How does a small binder grip a patch that is greasy in some places and charged in others? Our target, a methyltransferase domain-containing protein, posed that problem. Its helical leucines and a loop phenylalanine lay among histidines, acids and bases, and burying such polar groups costs energy unless they find new partners.

The target sequence: MLVDTSSRSNAAELMDNFDLKGEILIDALNKIAKINQLLGGNQITIKGIKELIKNHKFNGPLKIADLGCGNGDMLRKVKAFALKQGLSVELTGIDANPFTIEQAKKQSAGDPDIRYKTIDIFEQTEQADEYDVILCTLTLHHFKDHEILLLLHRLHQQSHLGIVINDLHRSKIAYYLFKVICFLFQLNEMSRQDGLTSILRGFKRKDLELFSVKLGIKTYLIKWKWAFRYQWIIRTYEQR

The starting nanobody: EVQLVESGGGLVQAGGSLRLSCVASGITISKRVLAWYRQPPGNERDWVATIGQNLILYADSVKGRFTVSRDNAKNTLYLQMNSLEPEDTATYYCWDSRKKIWGQGTLVTVSS

Predicted starting complex, target first:
């Protein structure tokens, strides 16, 4: 029988365990980064940044945070983009897993423009940092709908230009295609199960539109992108 | 060790009120996103309400009737349920978003 994609799955992922450690976590992080790169997923986020910053002048470095930063691959790609564009940037990676943050620091060592913080987004932040752009790549699907609403409400308040979301399309085709990819690339059982669960926790366009309505977000763009992604650009400034 | 213990459930007539408590240990609730869920008999767990740092969310079915709050001194989350209806009959659970853990639940039965 075909897998059910009518609503978002509530199934737990192994990587939802913030206490994960060791080679299993390192392997999962590296494979996720490689799959994202091979499918062109980083460009979805970068094009979203370009959309938010066009027609703006900056008197100082552009402040960008990556929520759920993993090993920092997205931020290193953003740095490379910024160098090509002649943009001054301050990049902050945020993740709740301290082992993950340690790996990100190692892989970004020596870059003074990239910083990392271990922050659990579900605990109070007394001094809320503000950013120009907040990135959320392959991160929202880890949360339940009500948690997403709380998170986006907070991120909307913390961003001056907007939020770029790049996440999974919940699709039967994507689910079965990912099974084929797991066979071809010999992904371990953890990565296979988490990848399938992630697709089932992904989004349809109507889910993202409903979140926008519930949060009163009026200025946004939702685009489907290959391979089985939604790009969701939320503007947090008033255009004149 | 993080533990969540619900209490305050019972039998109540339709139109009545009940206050549920969720006592937390191993965490400081003022820093956490916490939620109430309910599981009607024979059904899956349904989200009821969430309390975060700066925002409280309610499911449409309970908005205006239920109020979530917390007492930081007692490290306790509350769910005040008013104007109860038979459809509110369920086992009510407390949920911690960080640790992904549930309490044991407390049964609420609303008689017509």
């Amino acid at each position: 029988m075909l897998v059910d994609t009518s609503s978002r799955s509530n199934a737990a992922e192994l990587m939802d365990n913030f206490d994960l450690k060791g080679e299993i976590l390192i392997d999962a992080l590296n494979k996720i980064a490689k799959i994202n790169q091979l499918l062109g997923g980083n460009q979805i986020t970068i094009k979203g940044i370009k959309e938010l910053i066009k027609n703006h002048k900056f008197n100082g470095p552009l402040k960008i945070a990556d929520l759920g930063c993993g090993n920092g691959d997205m931020l290193r790609k953003v740095k490379a983009f910024a160098l090509k564009q002649g943009l001054s940037v301050e990049l902050t990676g945020i993740d709740a897993n301290p082992f993950t943050i340690e790996q990100a620091k190692k892989q970004s060592a020596g870059d003074p423009d990239i910083r990392y913080k271990t922050i659990d987004i579900f605990e109070q932040t007394e001094q809320a940092d503000e950013y120009d752009v907040i990135l959320c790549t392959l991160t929202l699907h880890h949360f339940k709908d009500h948690e997403i609403l709380l998170l986006l409400h907070r991120l909307h308040q913390q961003s001056h230009l907007g939020i770029v979301i790049n996440d999974l399309h919940r699709s039967k085709i994507a689910y079965y295609l990912f099974k084929v990819i797991c066979f071809l690339f010999q992904l371990n059982e953890m990565s296979r199960q988490d990848g399938l669960t992630s697709i089932l926790r992904g989004f349809k366009r109507k889910d993202l539109e409903l979140f926008s309505v519930k949060l009163g977000i009026k200025t946004y763009l939702i685009k489907w992108k290959w391979a089985f992604r939604y790009q969701w650009i939320i503007r947090t400034y008033e255009q004149r | 060790e993080v533990q969540l213990v619900e209490s305050g459930g019972g039998l109540v007539q339709a139109g009545g009120s009940l206050r549920l408590s969720c006592v937390a240990s191993g965490i400081t609730i003022s820093k956490r996103v916490l939620a109430w869920y309910r599981q009607p008999p024979g059904n899956e767990r349904d989200w009821v309400a969430t309390i975060g740092q700066n925002l409280i969310l309610y499911a449409d079915s309970v908005k205006g009737r239920f109020t979530v709050s917390r007492d930081n001194a007692k490290n306790t989350l509350y769910l005040q349920m008013n104007s109860l209806e038979p459809e509110d009959t369920a086992t009510y659970y407390c949920w911690d978003s960080r640790k992904k853990i549930w309490g044991q639940g407390t049964l609420v039965t609303v008689s017509s």

All structures and binding changes here were a computational model's predictions, not laboratory observations. Residues are numbered sequentially along each chain, rather than by an antibody convention, and CDR1 to CDR3 are the nanobody's binding loops.

## Mutant 1: S30N+V33I+L55F

We begin with S30N+V33I+L55F, which came out behind the starting design in the prediction. In the binder's CDR1, Ser30 had grazed target Gln124, while Val33 had met Phe122 and Leu150, with a backbone hydrogen bond to Phe122. Leu55, in CDR2, had rested against target Leu150 and His153. Larger side chains may have crowded the site, but the mutant could not be placed reliably.

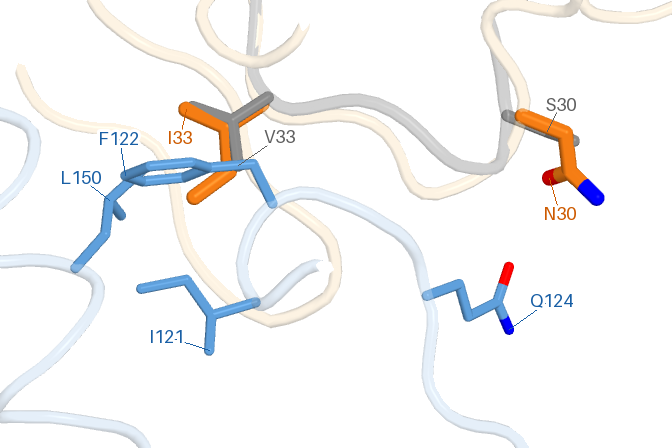
V33I and S30N, overlaid on the earlier pose near target Phe122, Gln124 and Leu150, with old side chains gray, new ones orange and target residues blue. In every panel, a dashed line is a polar contact in that particular model; the description keeps to bonds found in a majority of the models.

## Mutant 2: L57I

The CDR2 edit L57I was predicted to be neutral and was not kept. Leucine had lain against target His146, Leu149 and Leu150. Its equally greasy isomer could plausibly do similar work, though the new contacts were uncertain.

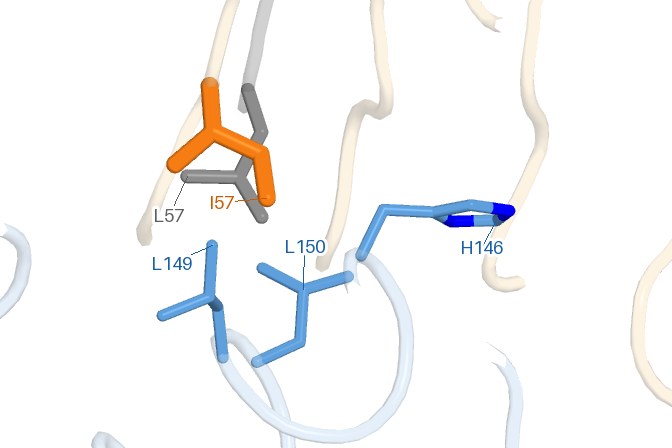
L57I beside target His146, Leu149 and Leu150.

## Mutant 3: Q53T+L55I+L57D

Also in CDR2, Q53T+L55I+L57D was predicted to be deleterious. Binder Gln53 had touched target Gln124 and hydrogen-bonded to the Thr125 backbone, while the leucines had covered the helix around Leu150. Charged aspartate might suit that surface poorly, but no dependable structure emerged and no edit could be singled out.

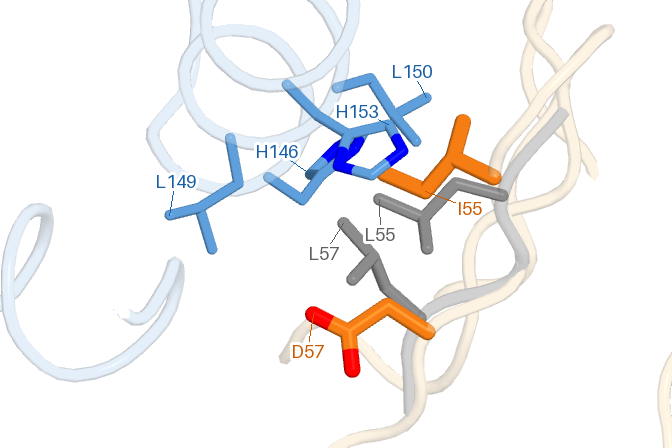
L55I and L57D, overlaid on the earlier pose near target His146, Leu149, Leu150 and His153.

## Mutant 4: R32Q+L55V+R98W

The prediction put R32Q+L55V+R98W behind the start. Binder Arg32, in CDR1, had formed a salt bridge with target Glu123, and Arg98, in CDR3, with Asp120 and Glu123. Removing those positive charges or shortening binder Leu55 could have been responsible; the new arrangement was unresolved.

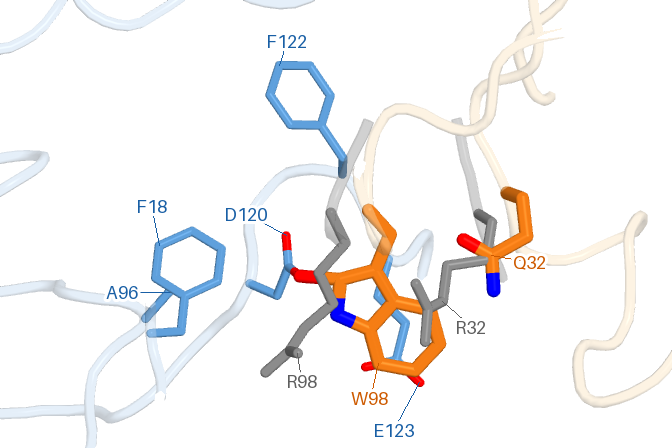
R98W and R32Q with target Phe18, Asp120, Phe122 and Glu123.

## Mutant 5: K100Y

K100Y, in CDR3, was predicted to be deleterious. The lysine had only brushed target His142 and Glu147, and the tyrosine's position was uncertain, so the contacts did not explain this result.

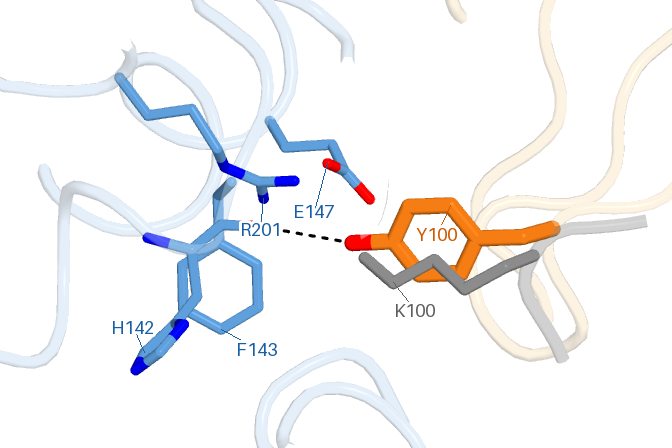
K100Y near target His142, Phe143, Glu147 and Arg201.

## Mutant 6: R98L

R98L came out level in the prediction, leaving the starting design in place. Leucine cannot reproduce the arginine's salt bridges to target Asp120 and Glu123, which suggested they were dispensable. Perhaps packing against target Phe18 compensated, although there was no trustworthy pose to check.

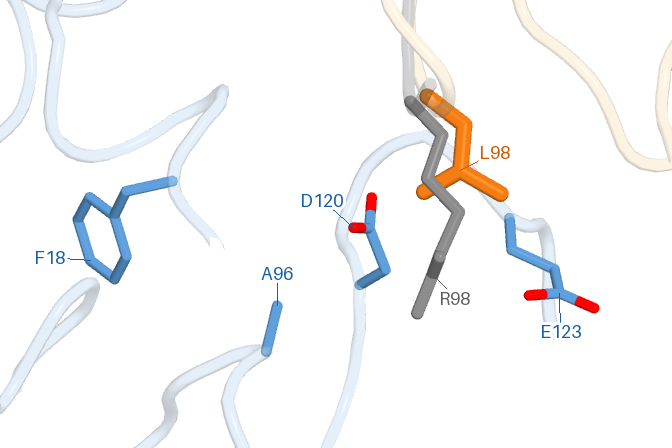
R98L beside target Phe18, Asp120 and Glu123.

## Mutant 7: K31Y+R32Y+R98K

Together, K31Y+R32Y+R98K were predicted to be deleterious. The backbone of binder Lys31 had hydrogen-bonded to target Glu123 and Gln124, and both arginines had paired with Glu123. Stripping positive charge from CDR1 beside an acidic loop may have hurt, but the edits were not separated and the geometry remained unclear.

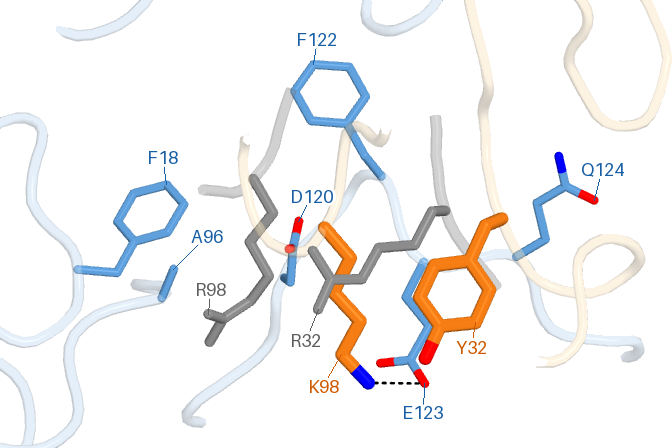
R98K and R32Y with target Phe18, Asp120, Glu123 and Gln124.

## Mutant 8: R98F

With R98F, the nanobody came out behind in the prediction. Losing the salt bridges to target Asp120 and Glu123 seemed insufficient as a reason, since leucine had been tolerated. The rigid ring, which could not be located with confidence, may have fitted less well.

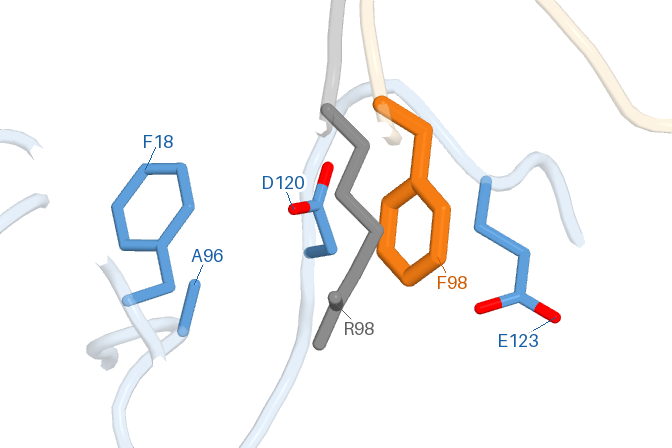
R98F beside target Phe18, Asp120 and Glu123.

## Mutant 9: A35T

At the end of CDR1, A35T was predicted to be deleterious. Alanine had made only glancing contact with target His146. There may have been little room for branched threonine, though no reliable structure showed a clash.

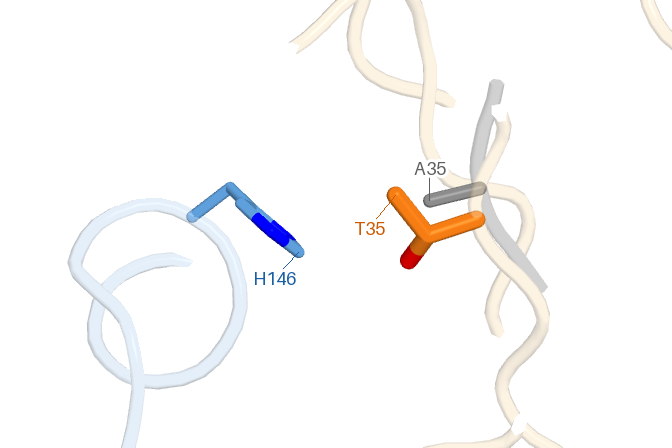
A35T next to target His146.

## Mutant 10: W95K

The CDR3 edit W95K came out behind in the prediction, so the start remained the best design so far. Tryptophan had leaned on target Lys144 and hydrogen-bonded to Glu147. Lysine's placement was uncertain, but it lacked the broad ring and might have repelled Lys144.

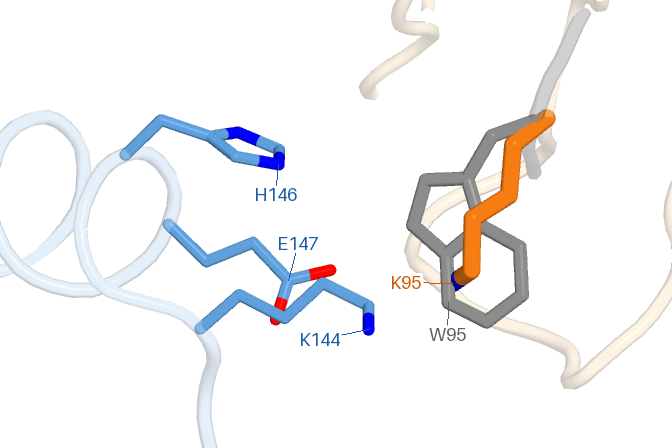
W95K, overlaid on the earlier pose near target Lys144, His146 and Glu147.

## Mutant 11: V33P

Back in CDR1, V33P was predicted to be strongly beneficial and was carried forward. Proline stayed against target Phe122 but, having no amide hydrogen, gave up valine's backbone hydrogen bond; the Leu150 contact also went. Elsewhere, binder Arg98 gained contact with target Phe122, and binder Lys100 with target Phe18. Proline restricts the backbone, so it may have held the loop in a shape worth more than the lost bond.

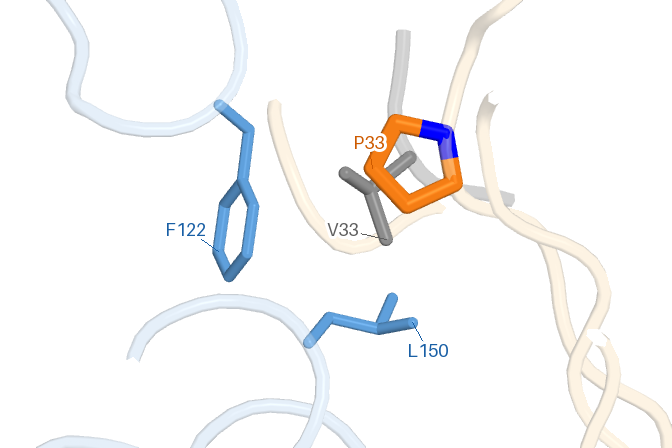
V33P with target Phe122 and Leu150.

## Mutant 12: K31R+L55K+K100R

Added to the proline design, K31R+L55K+K100R came out ahead in the prediction and became the best design so far. Binder Lys31 had by then no stable contact, whereas Arg31 touched target Gln124 and made a backbone hydrogen bond with it. Binder Lys55 preserved leucine's contacts with target Leu150 and His153, presumably through its hydrocarbon stem.

Binder position 100 traded packing against target Asp16 and Phe18 for a salt bridge with Glu147, while approaching the like-charged Arg201. Which edit supplied the gain remained unknown.

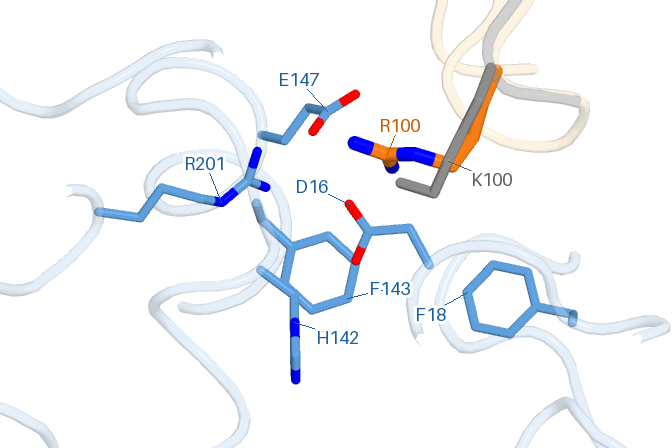
K100R among target Asp16, Phe18, Glu147 and Arg201.

## Mutant 13: Q53F

On that background, Q53F was predicted to be beneficial and was retained. The CDR2 glutamine had touched only target Gln124. Phenylalanine kept that contact, added a backbone hydrogen bond there, and reached Phe122, Leu150 and Arg154. The ring probably helped by covering nonpolar surface between the target's loop and helix.

Other binder residues responded too: Arg31 bonded backbone to backbone with target Gln124, Pro33 reached Leu150, and Arg98 regained its salt bridge with Glu123.

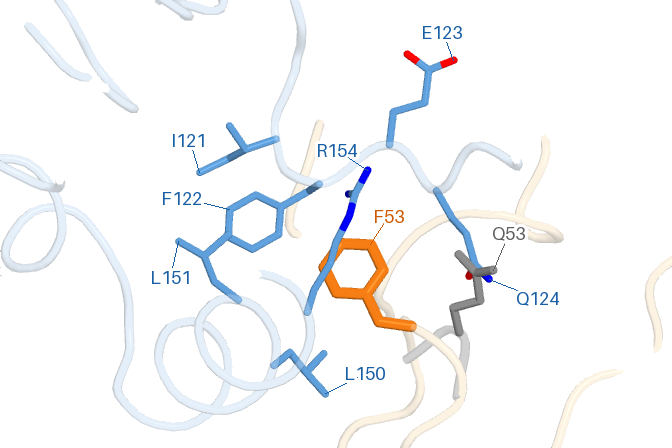
Q53F among target Phe122, Gln124, Leu150 and Arg154.

## Mutant 14: R98K

Against the Phe53 design, R98K was predicted to be neutral and was not adopted. Arginine had formed salt bridges with target Asp120 and Glu123; lysine bridged only to Glu123 while still touching Asp120. As with leucine earlier, the full charge pairing appeared unnecessary.

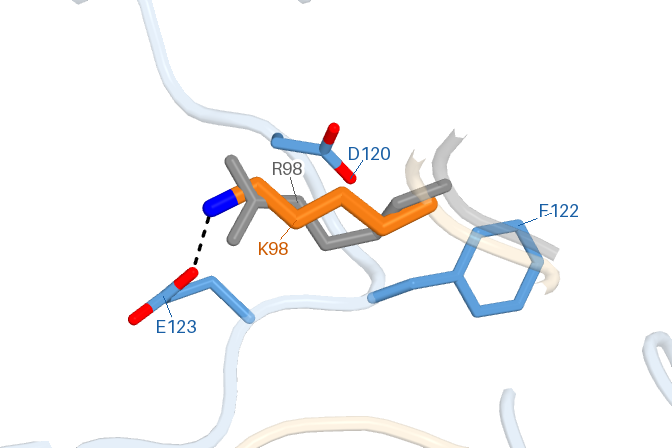
R98K beside target Asp120, Phe122 and Glu123.

## Mutant 15: I29V+K55I+K99A

I29V+K55I+K99A came out far behind the best design so far in the prediction. Binder positions 29, in CDR1, and 99, in CDR3, had no lasting target contact before or after. Ile55 kept target His153 but lost Leu150. Nearby, binder Phe53 left target Leu150 and Arg154 and touched Glu123, while framework Tyr37 lost target Lys144. Isoleucine branches close to the backbone and may have disturbed CDR2, although the other edits could have acted indirectly.

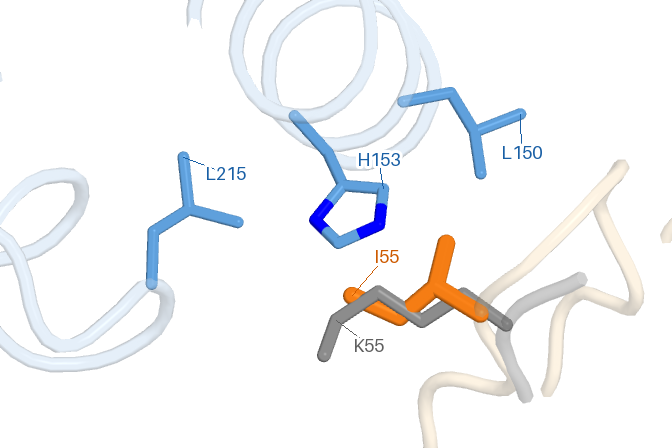
K55I with target Leu150, His153 and Leu215.

## Mutant 16: K55I+R98K+K99A

Made from the same parent, K55I+R98K+K99A was predicted to be strongly deleterious. Binder Ile55 again lost target Leu150, Lys98 bridged only to Glu123, and position 99 stayed out of steady contact. Binder Phe53 lost target Phe122, Leu150 and Arg154, and new hydrogen bonds from binder Asn54 to target His153 and Gln157 apparently did not compensate. Because R98K alone had been neutral, suspicion fell on K55I and K99A, which were never tried apart.

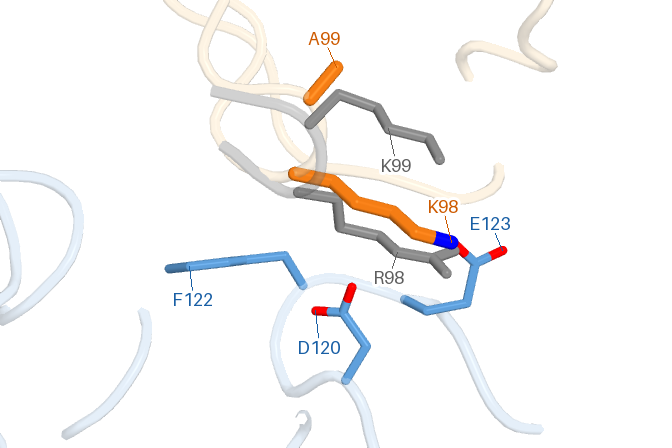
R98K and K99A with target Asp120, Phe122 and Glu123.

## The resulting design

The best design overall was mutant 13, carrying K31R+V33P+Q53F+L55K+K100R. It came out far ahead of the start in the prediction, with a confidently modelled interface.

Its sequence: EVQLVESGGGLVQAGGSLRLSCVASGITISRRPLAWYRQPPGNERDWVATIGFNKILYADSVKGRFTVSRDNAKNTLYLQMNSLEPEDTATYYCWDSRKRIWGQGTLVTVSS

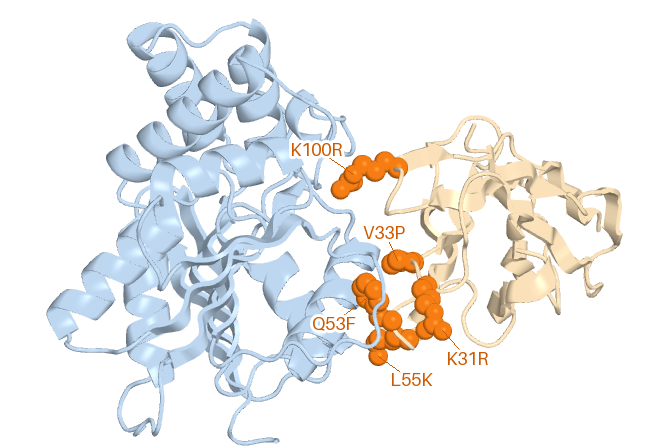
The whole final complex, with the target pale blue, the binder pale orange and side chains that differ from the start as orange spheres.

So what did this target want? The predictions favored covering its Phe122 and Leu150 with a proline at binder position 33 and a phenylalanine at 53. Along the helix, they supported lysine at 55 and an aliphatic side chain at 57. Binder Tyr37, Trp47 and Thr50 surrounded target His146, while Trp95 and Ser97 hydrogen-bonded to Glu147, though of these only Trp95 was ever edited.

Near the acidic loop, binder position 98 accepted arginine, lysine or leucine in the backgrounds tried. Arginines at 31 and 100 were favored only as a package with Lys55, and Arg100's salt bridge was absent from the final model, where it still lay near target Arg201.

The predictions argued against phenylalanine at 98, tyrosine at 100, threonine at 35 and lysine at 95. Above all, they disfavored combinations containing K55I+K99A, in which the binder's Phe53 lost its hold on the target helix.